The target was the flagellar secretion chaperone FliS from Carboxydothermus.

Target sequence: MNNPYAQYQMQNIATAPPEKLLIMLYDGAIKFLKQGLKALDDKKYDDFSYYISRTQDIISELMVTLDMDYEISKNLYQLYDYFMYRLIHGSVKKDRQSIEEVQKHLEELREAWVQAAAVKEKSIKDEG

Starting nanobody, numbered sequentially rather than by an antibody scheme: EVQLVESGGGLVQAGGSLRLSCVASGIDISNDVMAWYRQPPGNERDWVATIALGITTYADSVKGRFTVSRDNAKNTLYLQMNSLEPEDTATYYCWDYLNDIWGQGTLVTVSS

A model of the two together, with the target as the first chain:
């Protein structure tokens, strides 16, 4: 009861549900991509590179969180790897379309995670 | 033997339509990131469209006119091209990202 380490561990478990954490990461990545696109349009190439790099950091985190025992995780890993490929291309070539492609995919995946979270909450409630 | 084979190209008048097919053999493309690229005569290969996990993305120049789809039962990727313009003239290639395999291409010529 008076163990601060145990409280910290419980708080980490309670405050980091997989779907909500993933949705936050997607939102951050999408925000950085939008900022990157604006920087690209304004020819602020240092800012553009910075925002693309921050997006890549988030995608790397998404890849690390995958449990590769699940088939869907293998498909997501391939897709995240493809995003990295497109972002590198977009950064090197200053190609707006490559960045927009990744943004569209992330927005669609984000919505899928929102729906998955809603279904999971219903299933837990029905069992309870 | 692993290969991608494009077909459906040809000569078409501006405003016309074509449907390209990319048939995969030796690999299952059902869950792969797949893309269409095109190479206009004397130019670099340009990205056209990507499909991954049912999500489709398009280059601005083709958005609203082209539709990529996949028939997993036939192990085939499609590109429906509508309202074709002379600028769409190119050799069209399909690409499997995971396996890094390209088809040989199918020529599309759009006359004015």

All structures and effects on binding below came from a structure prediction model, so they are presumably reasonable guesses, but none was measured.

The first mutant carried V33Y in CDR1, and it ranked far lower than the starting design, which remained the template. The binder's V33 had nestled against the target's Q78, L79 and Y82, with its backbone hydrogen-bonded to Q78. With tyrosine there, the model could not place the nanobody reliably. The ring was probably too large for a space that suited valine.

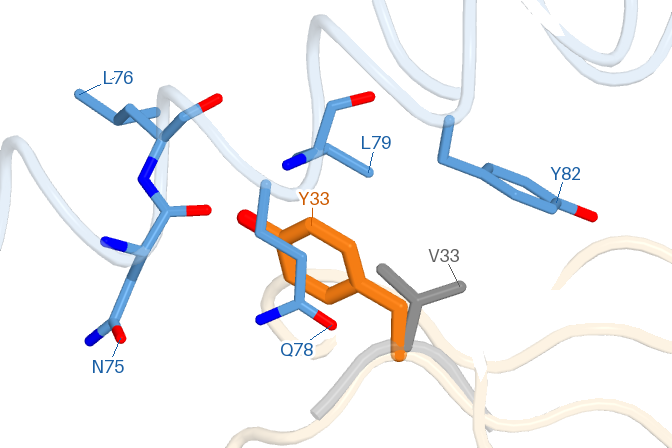
V33Y overlaid on the template's pose near Q78, L79 and Y82, with the old side chain gray, the new one orange and target residues blue. Each close-up shows one of several predicted models, with close polar atoms joined by dashes; the text counts only contacts that most of the models share.

L98I, in CDR3, reduced predicted binding. Both isomers rested on the target's Q78, but the binder's V33 lost its hydrogen bond and packing with that glutamine. Further away, binder D60 traded its backbone hydrogen bond to target Q97 for a salt bridge with K104, which also bonded to the backbone of binder Y58. Branching nearer the backbone may have nudged the nanobody out of its earlier fit.

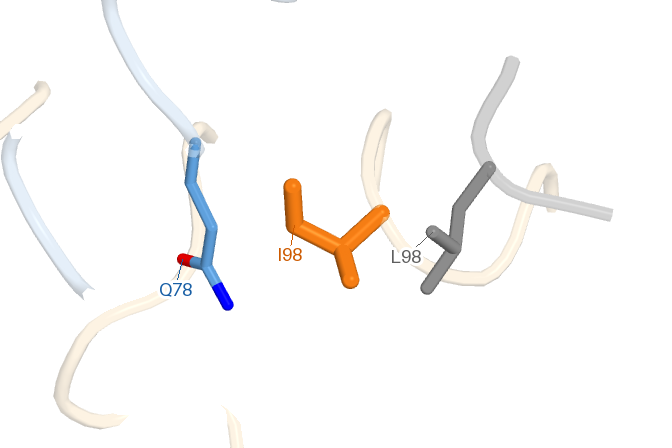
L98I beside the target's Q78.

The pair T57G and Y97T ranked far lower, with no dependable binding pose. In CDR2, T57 had hydrogen-bonded to the target's E101 and leaned on K104 and H105. In CDR3, Y97 had hydrogen-bonded to the side chain and backbone of target D81 while lying against Y82 and Y85. Both replacements removed contact surface, so either could have been responsible.

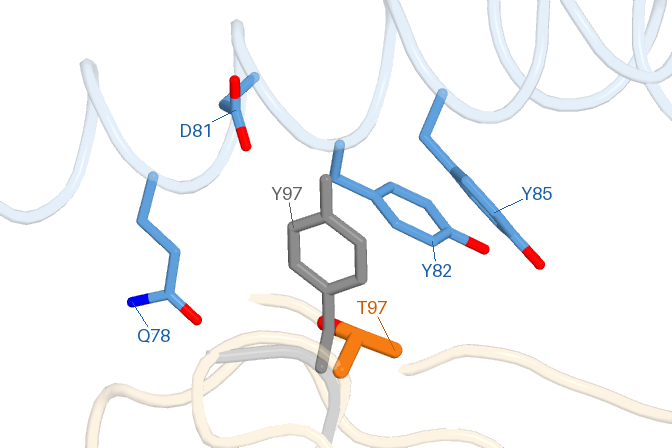
Y97T overlaid on the template's pose, with target Q78, D81, Y82 and Y85.

T57F with Y97I was also predicted to be very harmful, and the complex was again uncertain. Neither new side chain could form the hydrogen bonds that the old ones had made to the target's E101 and D81. Phenylalanine might also have been too bulky, but the pair did not separate these effects.

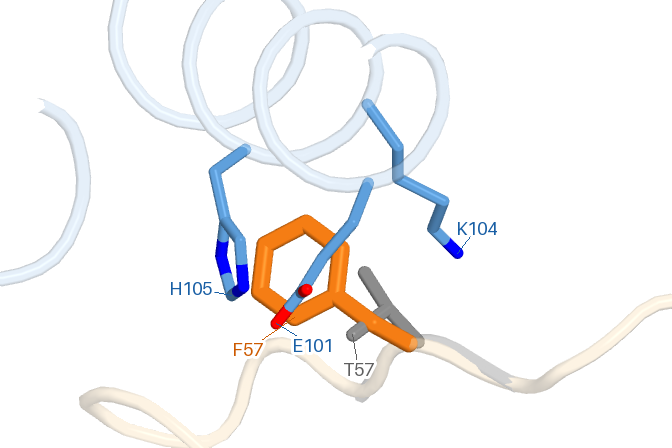
T57F overlaid on the template's pose, with target E101, K104 and H105.

Combining T50Y and A59M, both in CDR2, greatly reduced predicted binding and left the pose unresolved. The hydroxyl of the binder's T50 had linked the target's Y82 and E101, whereas A59 only grazed target Q97. Tyrosine carries its hydroxyl much further out and plausibly could not make that link, although methionine may have contributed to the loss.

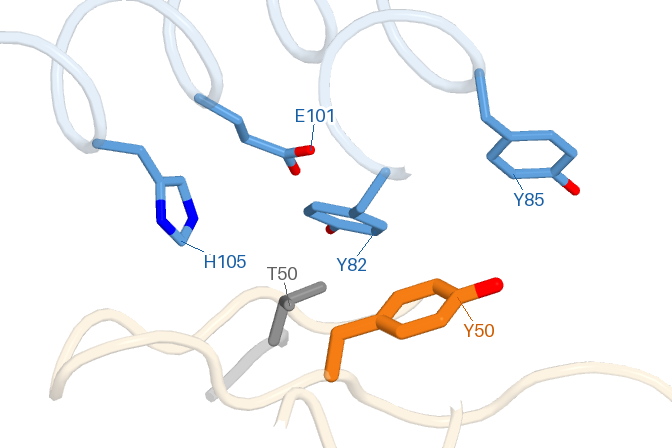
T50Y among the target's Y82, Y85, E101 and H105.

A mutant with D32T in CDR1 and Y97K ranked far below the template, and no trustworthy complex emerged. The binder's D32 had hardly met the target's Q78. Lysine could in principle pair with target D81, but it lacks a flat ring to set against Y82 and Y85. That seemed the likelier cause, though it was not isolated.

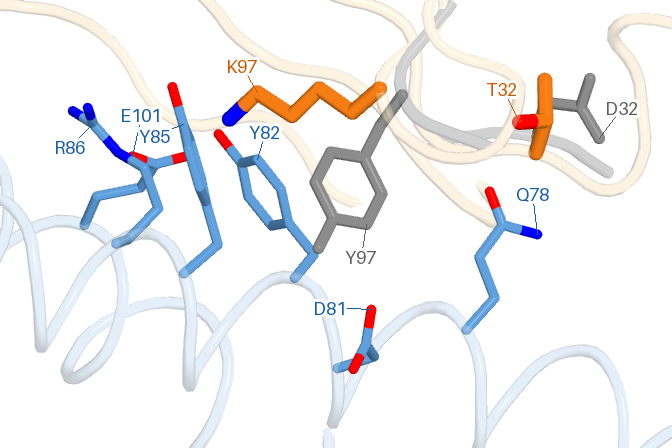
D32T and Y97K overlaid on the template's pose, with target residues including Q78, D81, Y82 and Y85.

T50I alone was predicted to bind far more weakly, with no convincing pose. Isoleucine is branched like threonine, but larger and unable to hydrogen-bond to the target's Y82 and E101. Together with the tyrosine variant, this suggested that the position needed a small side chain with a hydroxyl close to the backbone.

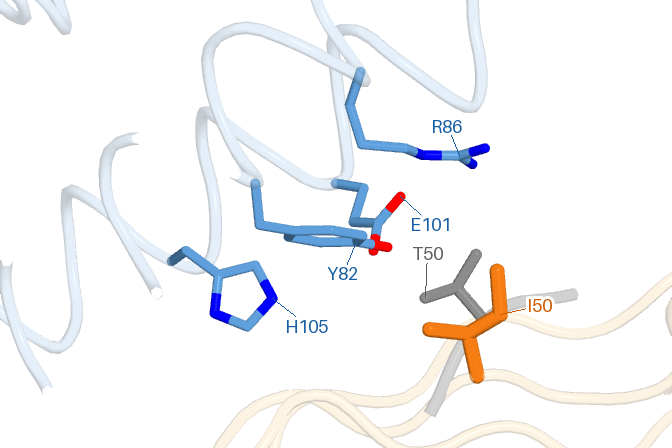
T50I near the target's Y82, R86, E101 and H105.

I55R in CDR2, together with Y97H, ranked lower. Isoleucine had covered the target's H105, E108 and L109, while arginine touched only E108 and formed no salt bridge. Histidine kept a hydrogen bond to target D81 and the packing on Y82 and Y85, with its backbone partner now Y82. Elsewhere, binder E44 gained a salt bridge to target K93, and binder N31 left target N75. A polar ring seemed a partial substitute for tyrosine, but the cost could not be divided between the mutations.

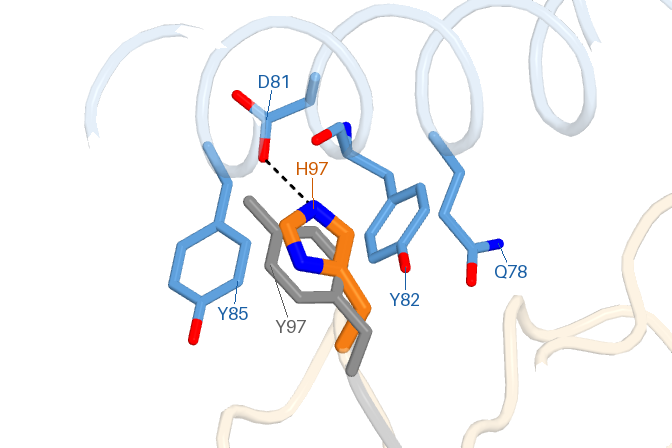
Y97H with the target's Q78, D81, Y82 and Y85.

A59H improved predicted binding. Where alanine had scarcely reached the target's Q97, histidine packed against it, and the neighboring framework residue D60 gained a hydrogen bond to the same glutamine. A larger polar side chain apparently filled unused room at the edge of the interface. This mutant became the template.

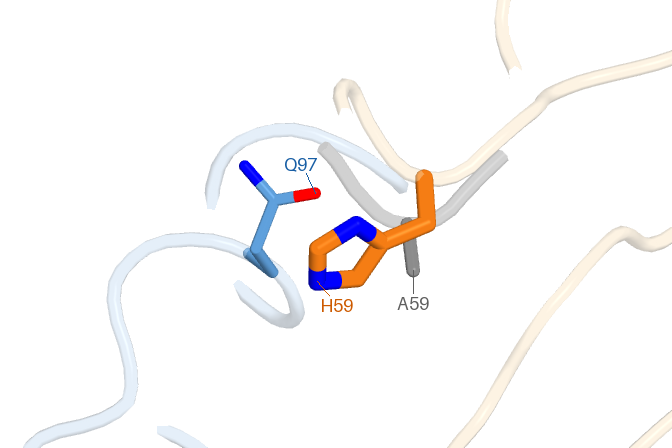
A59H beside the target's Q97.

With N31D in CDR1, predicted binding was essentially unchanged. Aspartate sat against the target's N75 as asparagine had, although its charge lay near target E71, and the binder's framework W47 lost contact with target R86. The similar shape seemed sufficient, but the mutation was not carried forward.

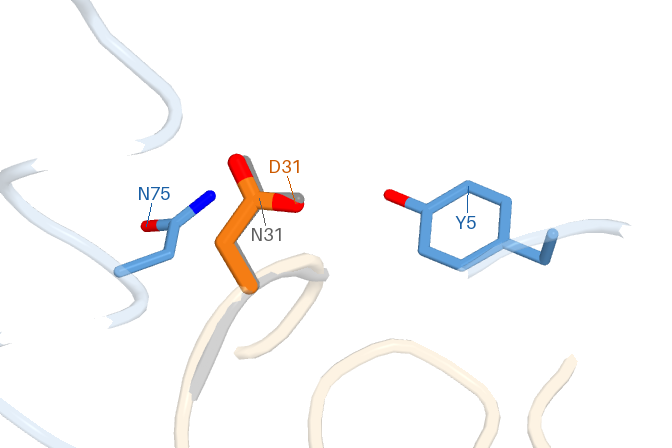
N31D near target Y5 and N75, with the template overlaid on the mutant's pose.

The CDR2 mutation L53I was predicted to be harmful. Isoleucine retained leucine's contacts with the target's N75, L76 and L79, and even added a backbone hydrogen bond to target N3. These contacts did not explain the decline, though leucine's shape may simply have suited this largely hydrophobic patch better.

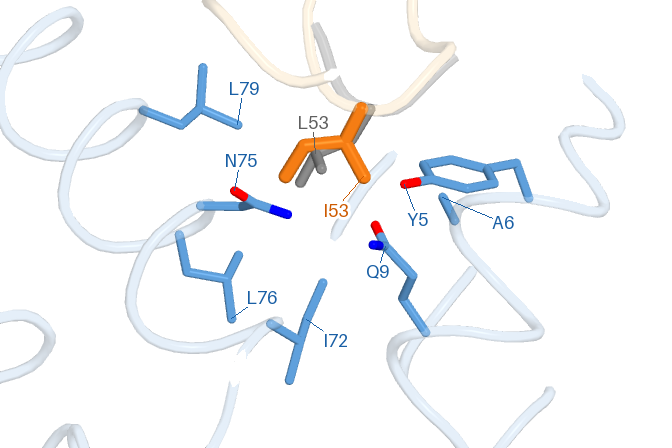
L53I near target residues including N75, L76 and L79, with the template overlaid on the mutant's pose.

N31F ranked lower than the template. Asparagine had sat against the target's N75, but phenylalanine only brushed N75 and Q78. Given the tolerance for aspartate, this polar spot appeared to favor a short polar side chain over a large hydrophobic one.

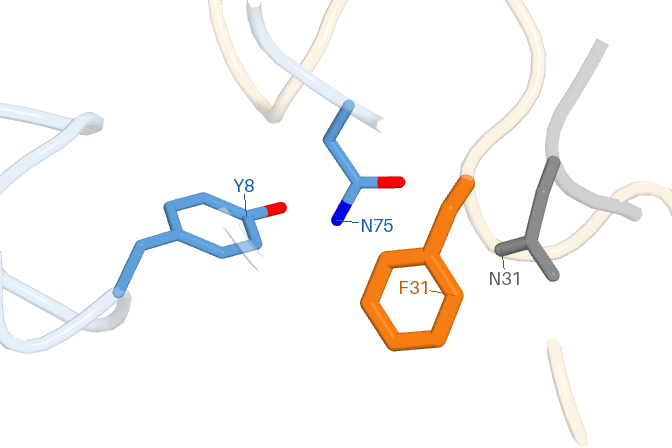
N31F near the target's Y8 and N75.

Y97I, this time alone, sharply reduced predicted binding and gave no reliable pose. Isoleucine could neither hydrogen-bond to the target's D81 nor offer an aromatic face to Y82 and Y85. This mutation was therefore probably enough to account for the earlier result with T57F, leaving the effect of that phenylalanine unknown.

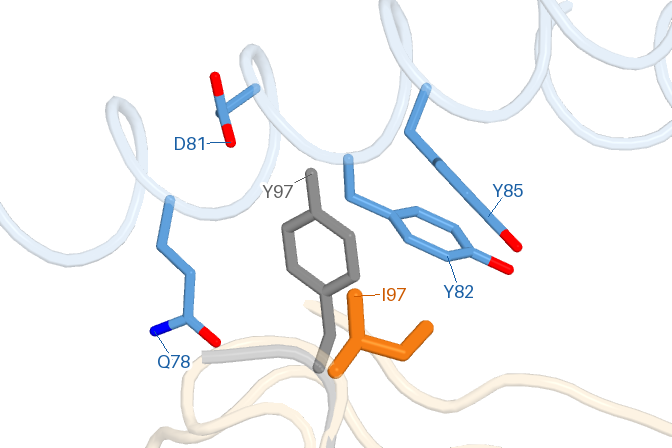
Y97I overlaid on the template's pose, with target Q78, D81, Y82 and Y85.

The Y97R mutant was predicted to bind more weakly. Arginine replaced tyrosine's hydrogen bonds to the target's D81 with a salt bridge and still lay against Y82 and Y85. Binder W95 gained contact with target Y82, while binder A52 lost target L79. Like histidine, arginine has a flat polar group, which may explain why both preserved a pose, yet no mutant lacking this tyrosine matched its template.

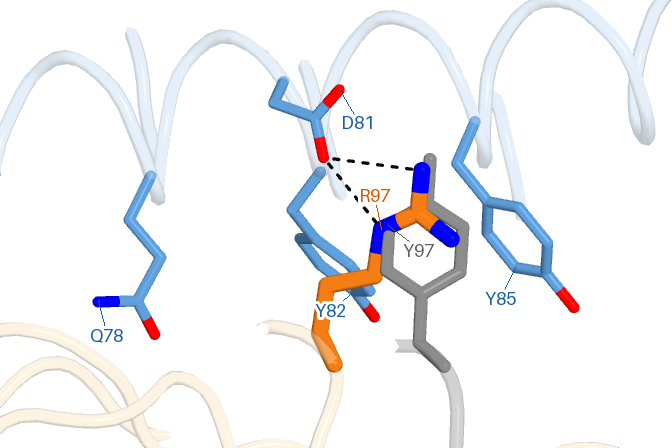
Y97R with the target's Q78, D81, Y82 and Y85.

V33L combined with W95T in CDR3 ranked far lower, and the model found no credible complex. Leucine may have crowded valine's place against the target's Q78, L79 and Y82, as tyrosine seemed to. Threonine, meanwhile, gave up the broad ring that W95 had laid on target Y85. Either explanation, or both, could hold.

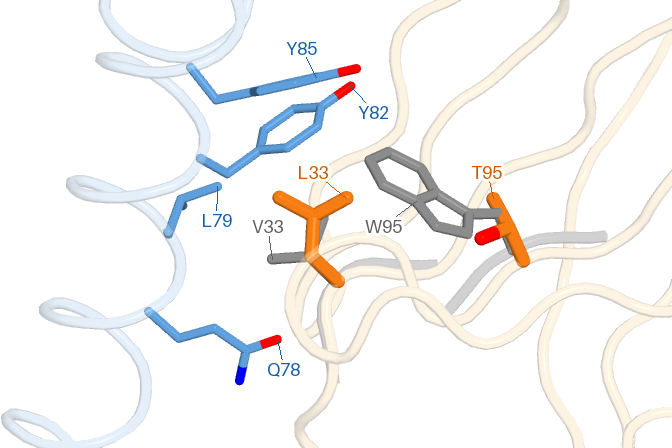
V33L and W95T overlaid on the template's pose, with target Q78, L79, Y82 and Y85.

D32N together with T57I was predicted to bind more tightly. Binder residue 32 still only skimmed the target's Q78. Threonine 57, which in this template hydrogen-bonded to target H105, gave way to an isoleucine that packed on E101 as well as K104 and H105. Binder T50 also reached target H105, and binder D60 formed a salt bridge with target K104. Isoleucine plausibly suited the nonpolar stems of these charged side chains, but removing the charge at 32 may also have helped. Both mutations entered the template.

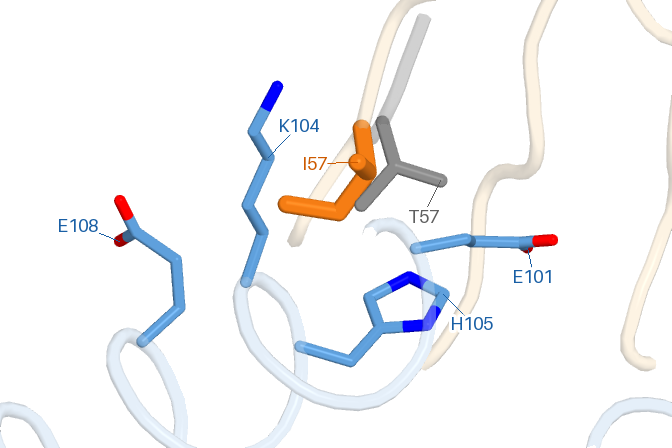
T57I against the target's E101, K104, H105 and E108.

A52G, in CDR2, ranked higher. Alanine's contact with the target's L79 disappeared, but the glycine backbone hydrogen-bonded to target H105. Binder L53 extended its packing to target L109, while binder T50 lost its packing on H105. Removing the methyl group presumably let the loop settle closer to the helix. The mutation was kept in the new template.

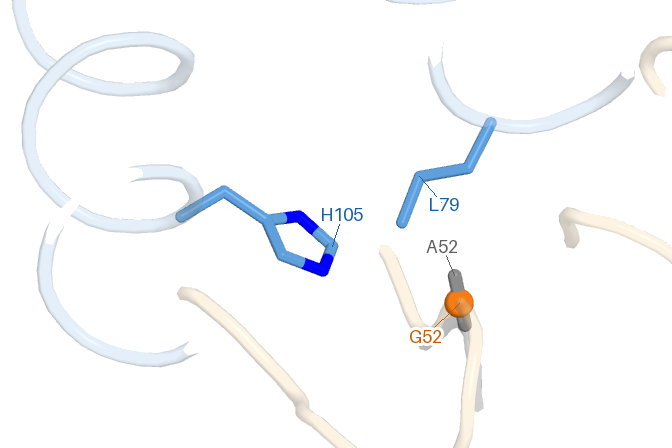
A52G near the target's L79 and H105.

I55Y greatly reduced predicted binding, and the nanobody adopted a different pose. Tyrosine touched the target's K104 and E108, with a backbone hydrogen bond to E108, but abandoned H105 and L109. Arginine had lost those same residues, suggesting that this site favored a compact hydrophobic side chain.

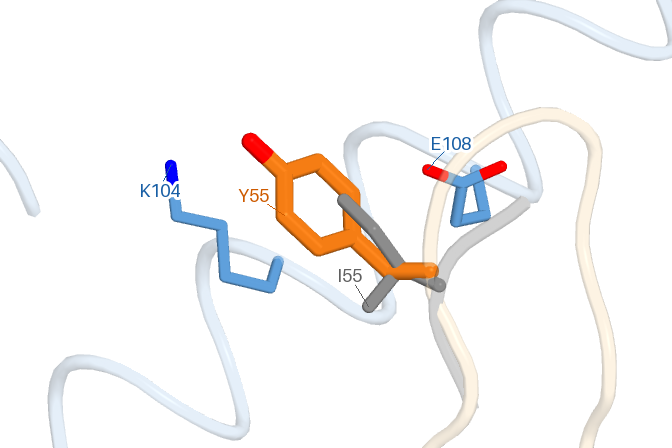
I55Y near target K104 and E108, with the template overlaid on the mutant's pose.

N32R with L98F was predicted to be strongly harmful. Arginine remained on the fringe of the target's Q78, and phenylalanine packed on that residue as leucine had, so the contacts offered no clear reason. Both side chains grew near the same glutamine, and crowding was one possibility.

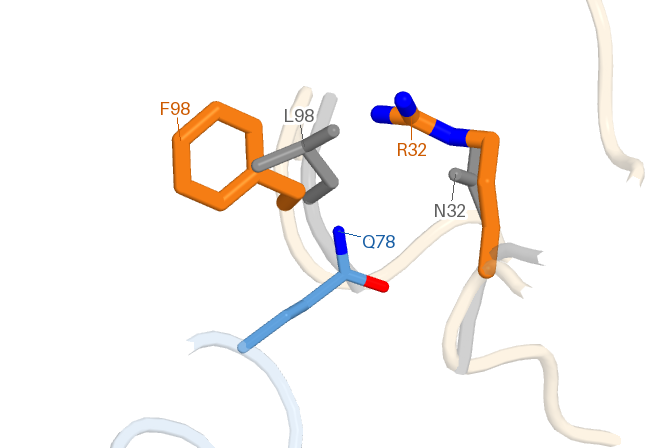
N32R and L98F near the target's Q78.

The best design carried D32N, A52G, T57I and A59H. It ranked far higher than the starting nanobody, and its interface was predicted with confidence.

Final sequence: EVQLVESGGGLVQAGGSLRLSCVASGIDISNNVMAWYRQPPGNERDWVATIGLGITIYHDSVKGRFTVSRDNAKNTLYLQMNSLEPEDTATYYCWDYLNDIWGQGTLVTVSS

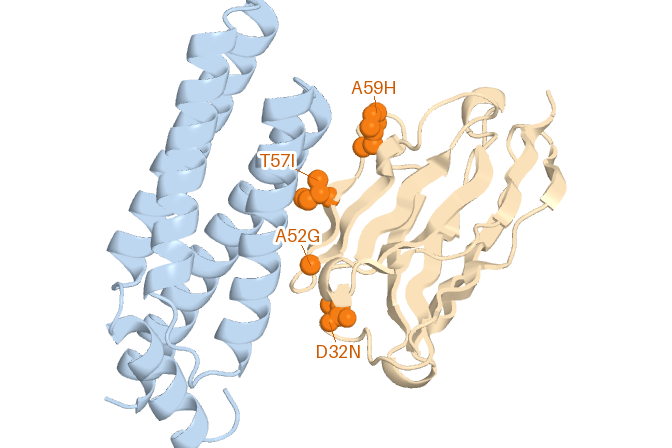
The final complex, with the target pale blue, the binder pale orange and side chains that differ from the start as orange spheres.

Overall, the predictions favored a binder that spanned two helical stretches of FliS. Along the target's N75 to Y85, they favored tyrosine at binder position 97 to bond with D81 and lie against Y82 and Y85, a small valine at 33, and leucines at 53 and 98. W95 also covered target Y85, though it was never changed alone. Threonine at binder position 50 joined the two stretches through target Y82 and E101.

Along the target's Q97 to L109, the predictions favored glycine at binder position 52 for a backbone bond to H105, compact hydrophobic isoleucines at 55 and probably 57, and histidine at 59 against Q97, with binder D60 paired to target K104. Short polar residues suited the peripheral binder positions 31 and 32. The predictions argued against extra bulk at 31, 33, 50 and 55, against giving up the hydroxyl at 50 or the tyrosine at 97, and against treating isoleucine as interchangeable with leucine.